# Mutational analysis of a minibinder against a bacterial DUF892 family protein

The surface covered by the binder, on a bacterial DUF892 family protein, consisted mainly of helices and their adjoining loops, with hydrophobic side chains interspersed among polar and charged ones. The 91-residue minibinder met this surface with its first helix, part of its third helix and its C-terminal tail.

Target sequence: MPRGKLTEEQVRAFAEEHLNYEYQMLLATAVELSNPGLVQHIKNSLLESFTIHLRALIDFIWEAQKLREDDAVASDFFSSPDKWFQVQPNFPAALEPARSRTGKEVAHLTYTRLDVTADAKRWHIVDMANALTAALVVFAKNADPACLGDALAALKKA

Starting binder sequence: MTKEEREEIGFEAVADIVHGGNFIVAILKHYSGDEEAKKIKALVEEAKEAAARYMATGSDDDFDALVRLHAELTERFRRFLKERGLEAVDR

Co-folded model of the target and the binder:
């Protein structure tokens, strides 16, 4: 359903289930990736899951370059988009690799994978999760409560 | 530093200690026998107490304690990850 046709209640239901899920999975996968006992295929699976949730949340906060009409964005949670843009954090440097890498390296089989150096293959999971959490704290504290409902409740505190 | 800059730094430190601290504790569950992990978990609690005091009082002394503990926690945890090869992950 296109963004412009959603009711406040539909936006709230989306946030309480799907936005909440994306953030919870981002943190859960990051925590499990810190386990020193992971075998490689489990580590690869967790990293791939982490990058999916990371990219979904980046696109939610800072909008994808090719925004589709049924994409959910942070500005949908405000009485006008300008209210979000007034408080939206600048895109953090720690997340720059995630914006360029996830589509080509994770979701698509492309020959550009041959160009990825050993250093460029590294994912700074904790730094990325912290950077995204900081942005989501700003979002959760400023979003219209009627639109956000109980989503991200822990981030509204403190 | 302006009053506004001080308040912004304080609120950012409080938020990072609360949310980042919970994340740190969850990670450290993988390191239950590690002595530095135990010290970092204790530091998380100390930082959370400093955050609560600053939010209650707003005093310069509580602000200074908050900023010091936040910086110490951040530095120790980053070093913890680096020493154990967890600063970055690859596939």
């Amino acid at each position: 359903m296109p963004r412009g046709k959603l009711t406040e209640e539909q936006v709230r239901a989306f946030a309480e289930e799907h936005l909440n899920y994306e953030y919870q999975m981002l943190l859960a996968t990051a925590v499990e990736l810190s386990n020193p006992g992971l075998v490689q295929h489990i580590k690869n699976s967790l990293l791939e899951s982490f990058t999916i949730h990371l990219r979904a949340l980046i696109d939610f906060i800072w909008e994808a370059q090719k925004l589709r009409e049924d994409d959910a964005v942070a500005s949908d949670f405000f009485s006008s988009p300008d209210k979000w843009f007034q408080v939206q954090p600048n895109f953090p440097a720690a997340l720059e690799p995630a914006r360029s890498r996830t589509g080509k390296e994770v979701a698509h089989l492309t020959y550009t994978r041959l160009d990825v150096t050993a250093d460029a293959k590294r994912w700074h999971i904790v730094d990325m999760a912290n950077a995204l959490t900081a942005a989501l704290v700003v979002f959760a504290k400023n979003a219209d409560p009627a639109c956000l409902g109980d989503a991200l409740a822990a981030l509204k505190k403190a | 530093m302006t009053k506004e800059e001080r308040e912004e730094i304080g609120f950012e430190a409080v938020a990072d200690i609360v949310h980042g601290g919970n994340f740190i504790v969850a990670i450290l569950k993988h390191y239950s026998g590690d002595e530095e992990a135990k010290k970092i978990k204790a530091l998380v609690e100390e930082a959370k107490e400093a955050a609560a005091r600053y939010m209650a009082t707003g005093s310069d002394d509580d602000f200074d304690a908050l900023v010091r503990l936040h910086a110490e926690l951040t530095e120790r945890f980053r070093r913890f990850l680096k020493e154990r090869g967890l600063e970055a992950v690859d596939r």

All structures were computed, and each effect reported here came from a model's assessment of the interface, not from measurement. Every variant was built on and compared with the current lead, initially the starting design. Mutations always refer to the binder.

## 1. H19F and A88G

Binder H19, in the first helix, packed on target V137 and L155 and hydrogen-bonded to the backbone of K157. In the tail, A88 lay against target R122 and H124. The double variant was predicted to bind worse and was dropped.

F19 contacted target V137, A154, L155 and A158 but lacked the hydrogen bond, while G88 only grazed its neighbours. Binder V14 and D90 also lost packing. Either the missing polar group or a looser tail could have been responsible.

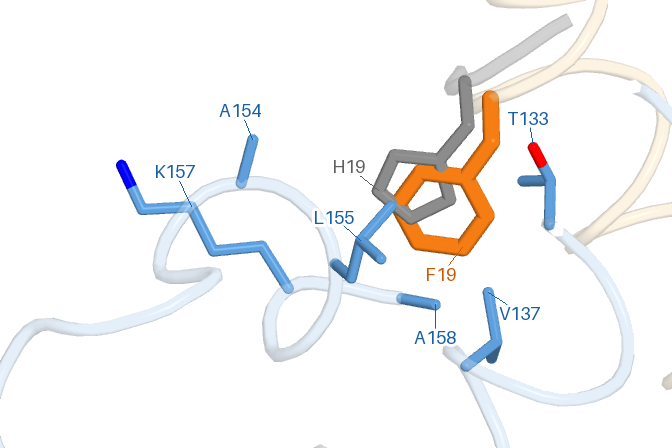
H19F, with the old side chain in gray, the new one in orange, and target T133, V137, A154, L155, K157 and A158 in blue. Dashes in these pictures mark polar contacts in a single prediction; the description keeps to bonds found in a majority of the models.

## 2. A15S and F23W

Both mutations fell in the first helix. A15 hardly reached target V137, whereas F23 sat in a largely hydrophobic patch of target L27, A30, V31, V126, A129 and N130. Predicted binding was far worse, and the lead was unchanged.

S15 remained peripheral. W23 gained a hydrogen bond to target N130 but lost L27 and V31, suggesting that the larger ring fitted poorly, although its effect was not separated from that of A15S.

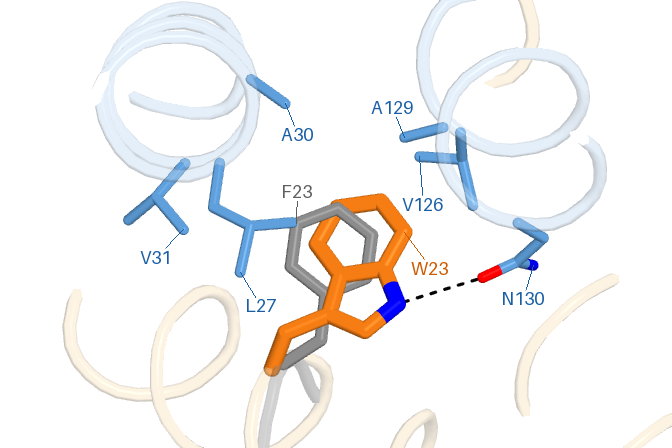
F23W beside target L27, A30, V31, V126, A129 and N130.

## 3. H19W

Tryptophan replaced H19, the binder's contact with target V137, L155 and the K157 backbone. This variant was predicted to bind worse and was not kept.

W19 hydrogen-bonded to target Y23 and packed on it and on L27, T133 and L155. Meanwhile, binder F23 lost target V126 and N130, and binder D90 lost R122. The bulky ring may have gained its contacts by shifting the helix.

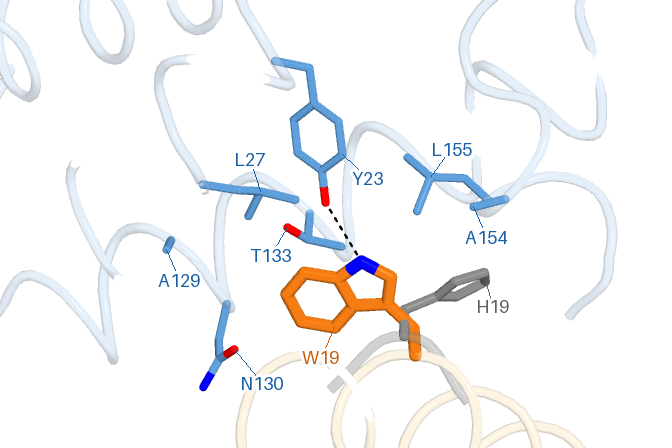
H19W with target Y23, L27, A129, N130, T133, A154 and L155.

## 4. F23Y

This mutation added a hydroxyl to the binder ring that rested on the patch around target L27, V31 and V126. The variant was predicted to bind far worse and was discarded.

The model could not place it reliably on the target, so no contacts could be assigned. The patch plausibly offered neither room nor a polar partner for the hydroxyl.

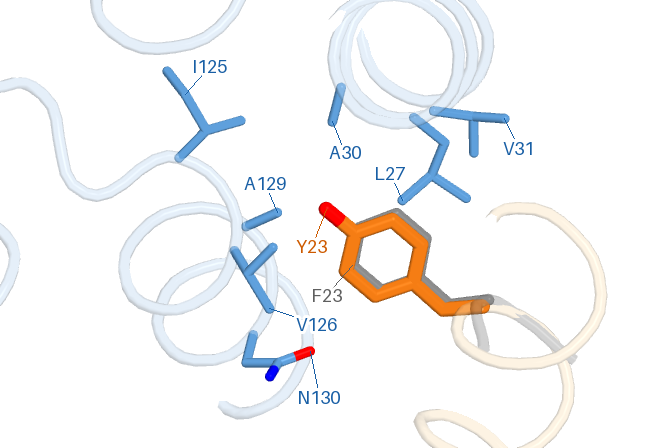
F23Y among target L27, A30, V31, I125, V126, A129 and N130.

## 5. R91L

The binder's terminal R91 packed on target N44, formed a salt bridge with E48 and hydrogen-bonded to the E105 backbone, but also lay near the like-charged R113. With leucine there, predicted binding was about the same, and R91 stayed.

L91 packed on target N44 and L47, and binder D90 gained a salt bridge with target K43. These gains and relief from repulsion may have balanced the lost polar bonds.

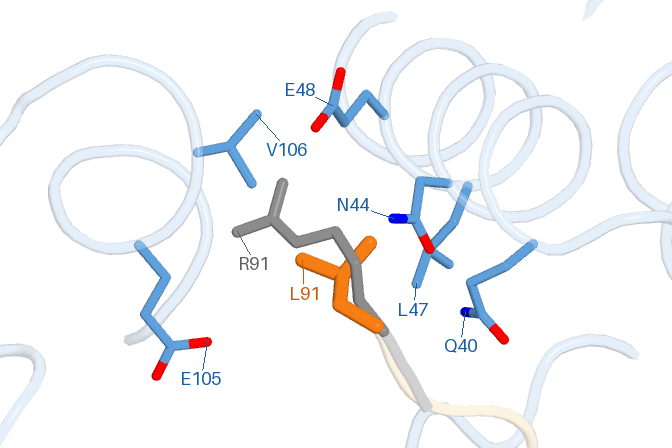
R91L near target Q40, N44, L47, E48, E105 and V106.

## 6. L81K

In the third helix, binder L81 rested on target V126. The lysine variant was predicted to bind about as well as the current lead and did not replace it.

K81 kept the V126 contact and added a salt bridge with target D127. Such bridges often yield little near solvent, and D127 already had a partner in binder R78.

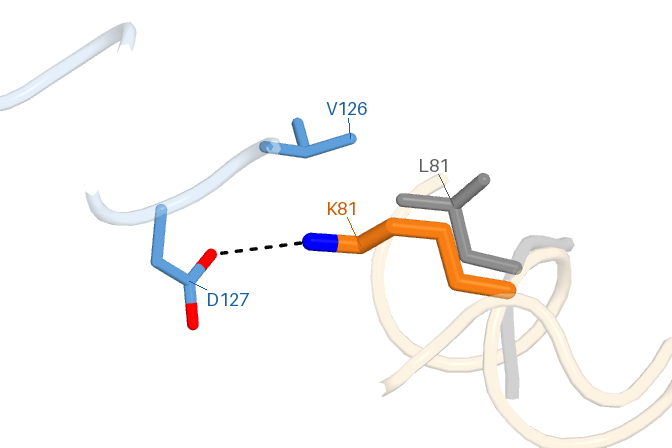
L81K next to target V126 and D127.

## 7. G58K and L86V

Binder G58 lay in a loop with no persistent target contact, and L86, near the start of the tail, packed on target S34. The pair was predicted to bind better and became the current lead.

K58 likewise made no lasting contact, while V86 touched both target S34 and P36. Binder H30 lost its packing on S34, and E87 its backbone hydrogen bond to target H124. The shorter, branched valine may have seated the tail more snugly, but neither mutation was tested alone.

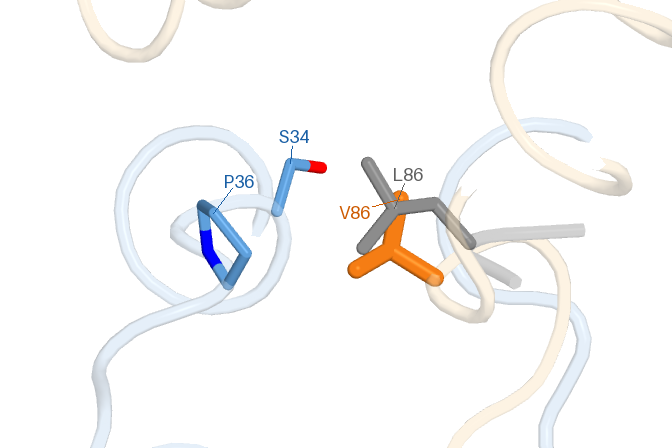
L86V against target S34 and P36.

## 8. V18A and F23R

In the first helix, V18 packed on the target's terminal A158, and F23 occupied the patch around target V31 and V126. Together the mutations gave far worse predicted binding and were set aside.

No dependable binding arrangement emerged. Burying a charge among nonpolar residues was a likely cost, and shortening V18 may have added to it.

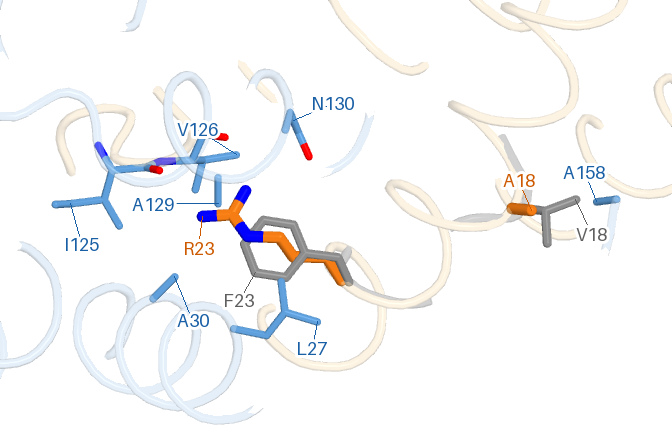
F23R and V18A, laid onto the earlier design's pose, with target L27, A30, I125, V126, A129, N130 and A158.

## 9. F23W and A26Y

Binder F23 and A26, about one helical turn apart, both touched target V31, with F23 also covering the surrounding patch. The variant was predicted to bind far worse, leaving the lead as it was.

Its position on the target was uncertain. Two enlarged side chains on one face probably crowded the interface, but F23W had already appeared in a poor variant, so the effect of A26Y remained unknown.

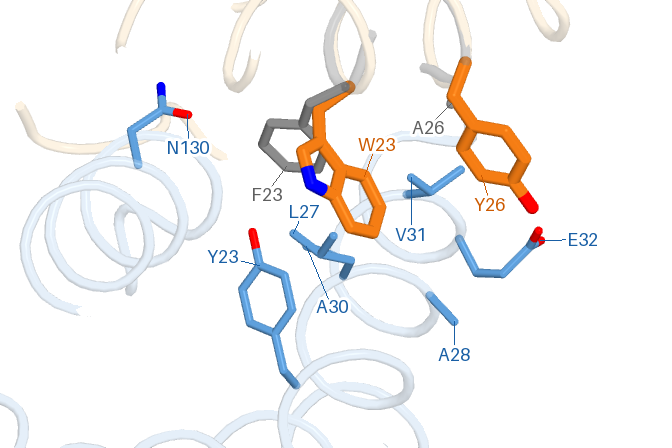
F23W and A26Y, laid onto the earlier design's pose, with target Y23, L27, A28, A30, V31, E32 and N130.

## 10. E87D

In the current lead, tail residue E87 only brushed target W123, H124 and I125. Shortening it to aspartate left predicted binding essentially unchanged, and E87 was retained.

D87 had the same charge and the same marginal contacts, consistent with a small role for this side chain's length.

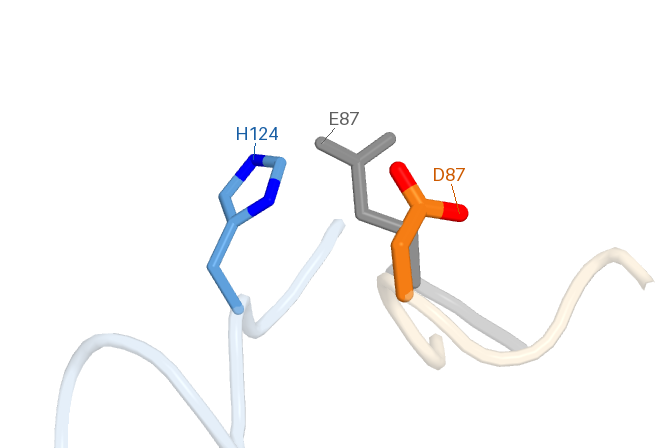
E87D near target H124.

## 11. R91W

Tryptophan replaced the terminal arginine, which paired with target E48, touched N44 and the E105 backbone, and lay close to R113. This variant was predicted to bind better and was carried forward as the current lead.

W91 packed on target N44, L47, E105, V106 and W123, and binder E87 gained a hydrogen bond to target H124. Leucine had also removed the charge, without net benefit, so the gain probably came from the broad indole ring reaching hydrophobic surface that leucine did not.

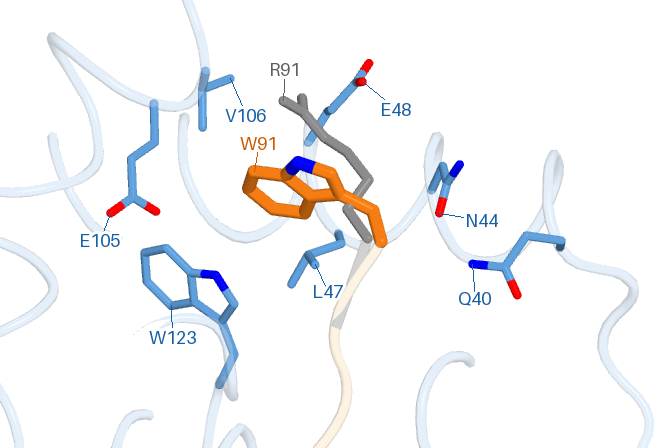
R91W with target Q40, N44, L47, E48, E105, V106 and W123.

## 12. F23Y

Tyrosine was again substituted for F23 on the patch around target V31 and V126, now in a lead carrying W91. Predicted binding was far worse, and the mutation was not adopted.

Binder Y23 kept the phenylalanine's packing partners. In the tail, V89 gained target L33, while E87 lost its bond to H124 and D90 its contact with K121. These changes hardly explained so large a drop; an unsatisfied hydroxyl remained a plausible cause.

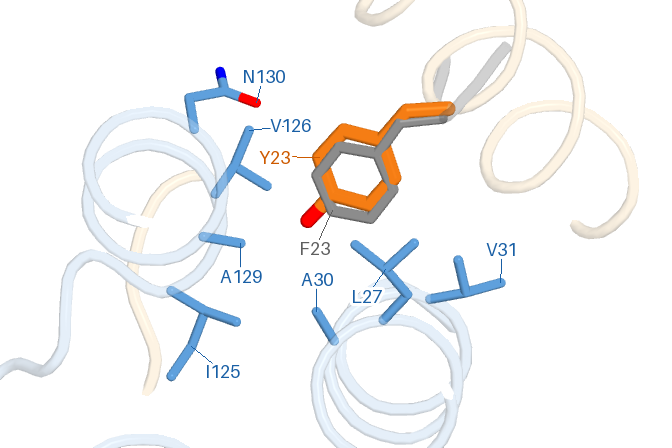
F23Y shown with target L27, A30, V31, I125, V126, A129 and N130.

## 13. Y31E

Just beyond the first helix, binder Y31 packed on target P36 and hydrogen-bonded to the S34 backbone. The glutamate variant was predicted to bind far worse and was dropped.

The model found no convincing placement for it. Aromatic rings pack well on proline, and glutamate presumably could replace neither that surface nor the hydrogen-bond donor.

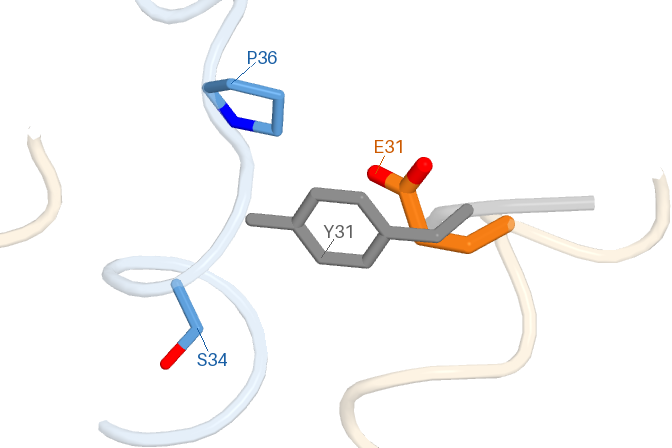
Y31E, laid onto the earlier design's pose, beside target S34 and P36.

## 14. I27V

Binder I27 packed from the first helix onto target V31 and S34. Trimming it to valine led to worse predicted binding, so isoleucine stayed.

V27 kept both partners, but binder F23 lost target A129 and N130, and W91 lost target W123. The extra carbon of isoleucine may have helped set the helix against the target.

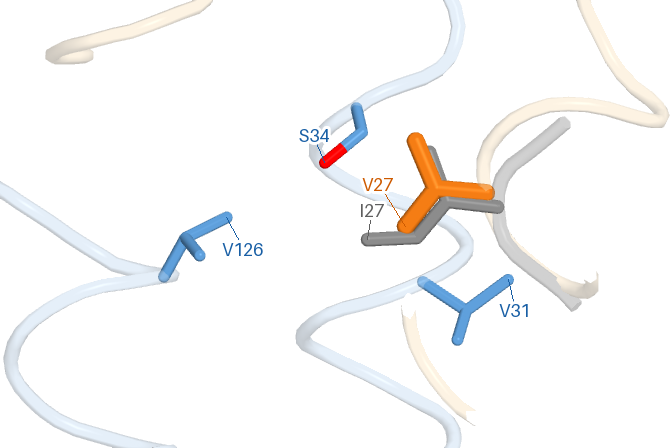
I27V with target V31, S34 and V126.

## 15. H30Q

At the end of the first helix, H30 hydrogen-bonded to the backbone of target V31 and packed on V31 and N35. The glutamine variant was predicted to bind worse and was not retained.

Q30 reproduced these contacts, although binder A26 lost its own with V31. The contacts gave little explanation, but a rigid ring may have fitted better than a flexible amide.

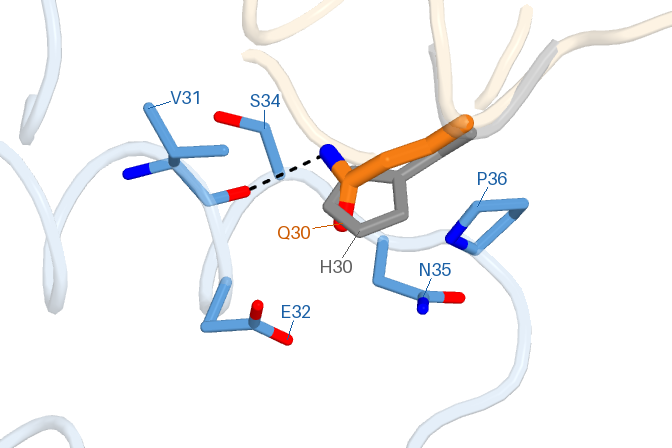
H30Q beside target V31, E32, S34, N35 and P36.

## 16. V14I and V89Y

Binder V14 touched target A158. In the tail, V89 packed on target K43, L47 and I125 and formed a backbone-to-backbone hydrogen bond with W123. The combination was predicted to bind worse, and the current lead stood.

I14 scarcely reached A158. Y89 kept K43, I125 and the W123 bond, packed on target L33 and hydrogen-bonded to the L33 and S34 backbones, but left L47. The added bonds may not have repaid the lost packing, though either mutation could have been at fault.

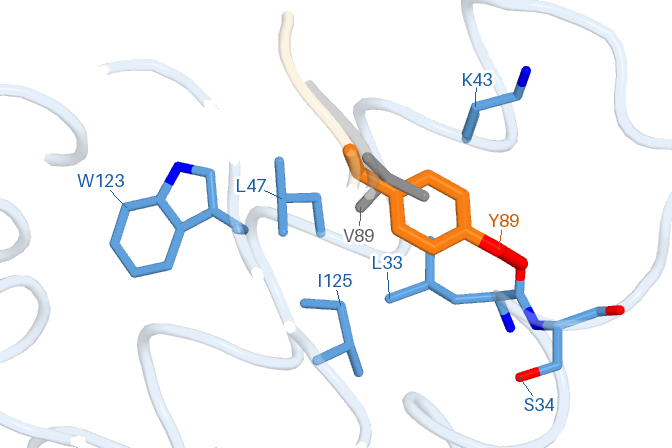
V89Y with target L33, S34, K43, L47, W123 and I125.

## 17. F23L

Leucine replaced the binder phenylalanine that packed on target L27, A30, V31, V126, A129 and N130. The variant was predicted to bind better and became the current lead.

L23 touched the patch only lightly. Binder H19 gained packing on target T133 and A158 while losing its K157 hydrogen bond. In the tail, D90 formed a salt bridge with target R122, and E87 lost both its H124 bond and its unfavorable proximity to D127. A smaller nonpolar side chain may have relieved crowding, which would also fit the poor results with tyrosine, tryptophan and arginine.

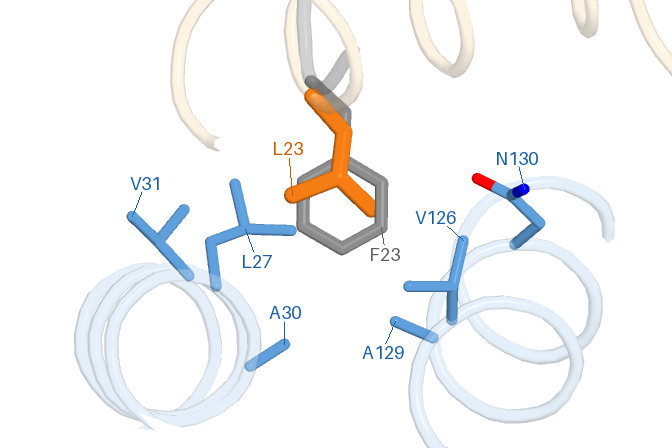
F23L among target L27, A30, V31, V126, A129 and N130.

## Final design and target preferences

The best design combined F23L, G58K, L86V and R91W. It was predicted to bind far better than the starting design, with a confidently modelled interface.

Final binder sequence: MTKEEREEIGFEAVADIVHGGNLIVAILKHYSGDEEAKKIKALVEEAKEAAARYMATKSDDDFDALVRLHAELTERFRRFLKERGVEAVDW

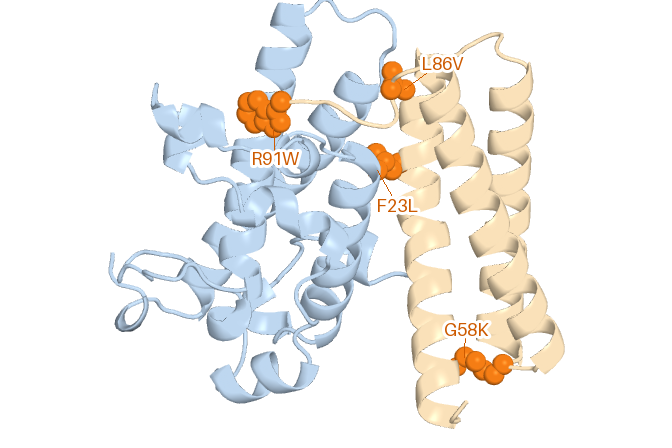
The final complex, with the target in pale blue, the binder in pale orange and the side chains that differ from the start as orange spheres.

Along the binder's first helix, the predictions favored a moderately sized, nonpolar residue at position 23, facing target V31 and V126. Leucine did best, and every variant with a larger or more polar residue there fared far worse. They also favored keeping I27 against target V31 and S34, H30 against V31 and N35, and the aromatic Y31 on P36. Histidine was preferred to tryptophan at position 19, near target L155.

In the tail, the predictions favored a large aromatic residue at binder position 91, which in the final model packed on target L47, E48, T51, V106 and W123. Binder V89 held the tail against target L47, I125 and the W123 backbone, and V86 covered S34 and P36, although both valines were assessed only in double variants. Positions 81 and 87 tolerated the substitutions tried.

Overall, the predictions favored close steric fit over added hydrogen bonds or salt bridges. They argued against extra bulk or polarity at position 23, a bulky ring at 19, trimming I27, and exchanging the rings at 30 and 31 for flexible polar side chains.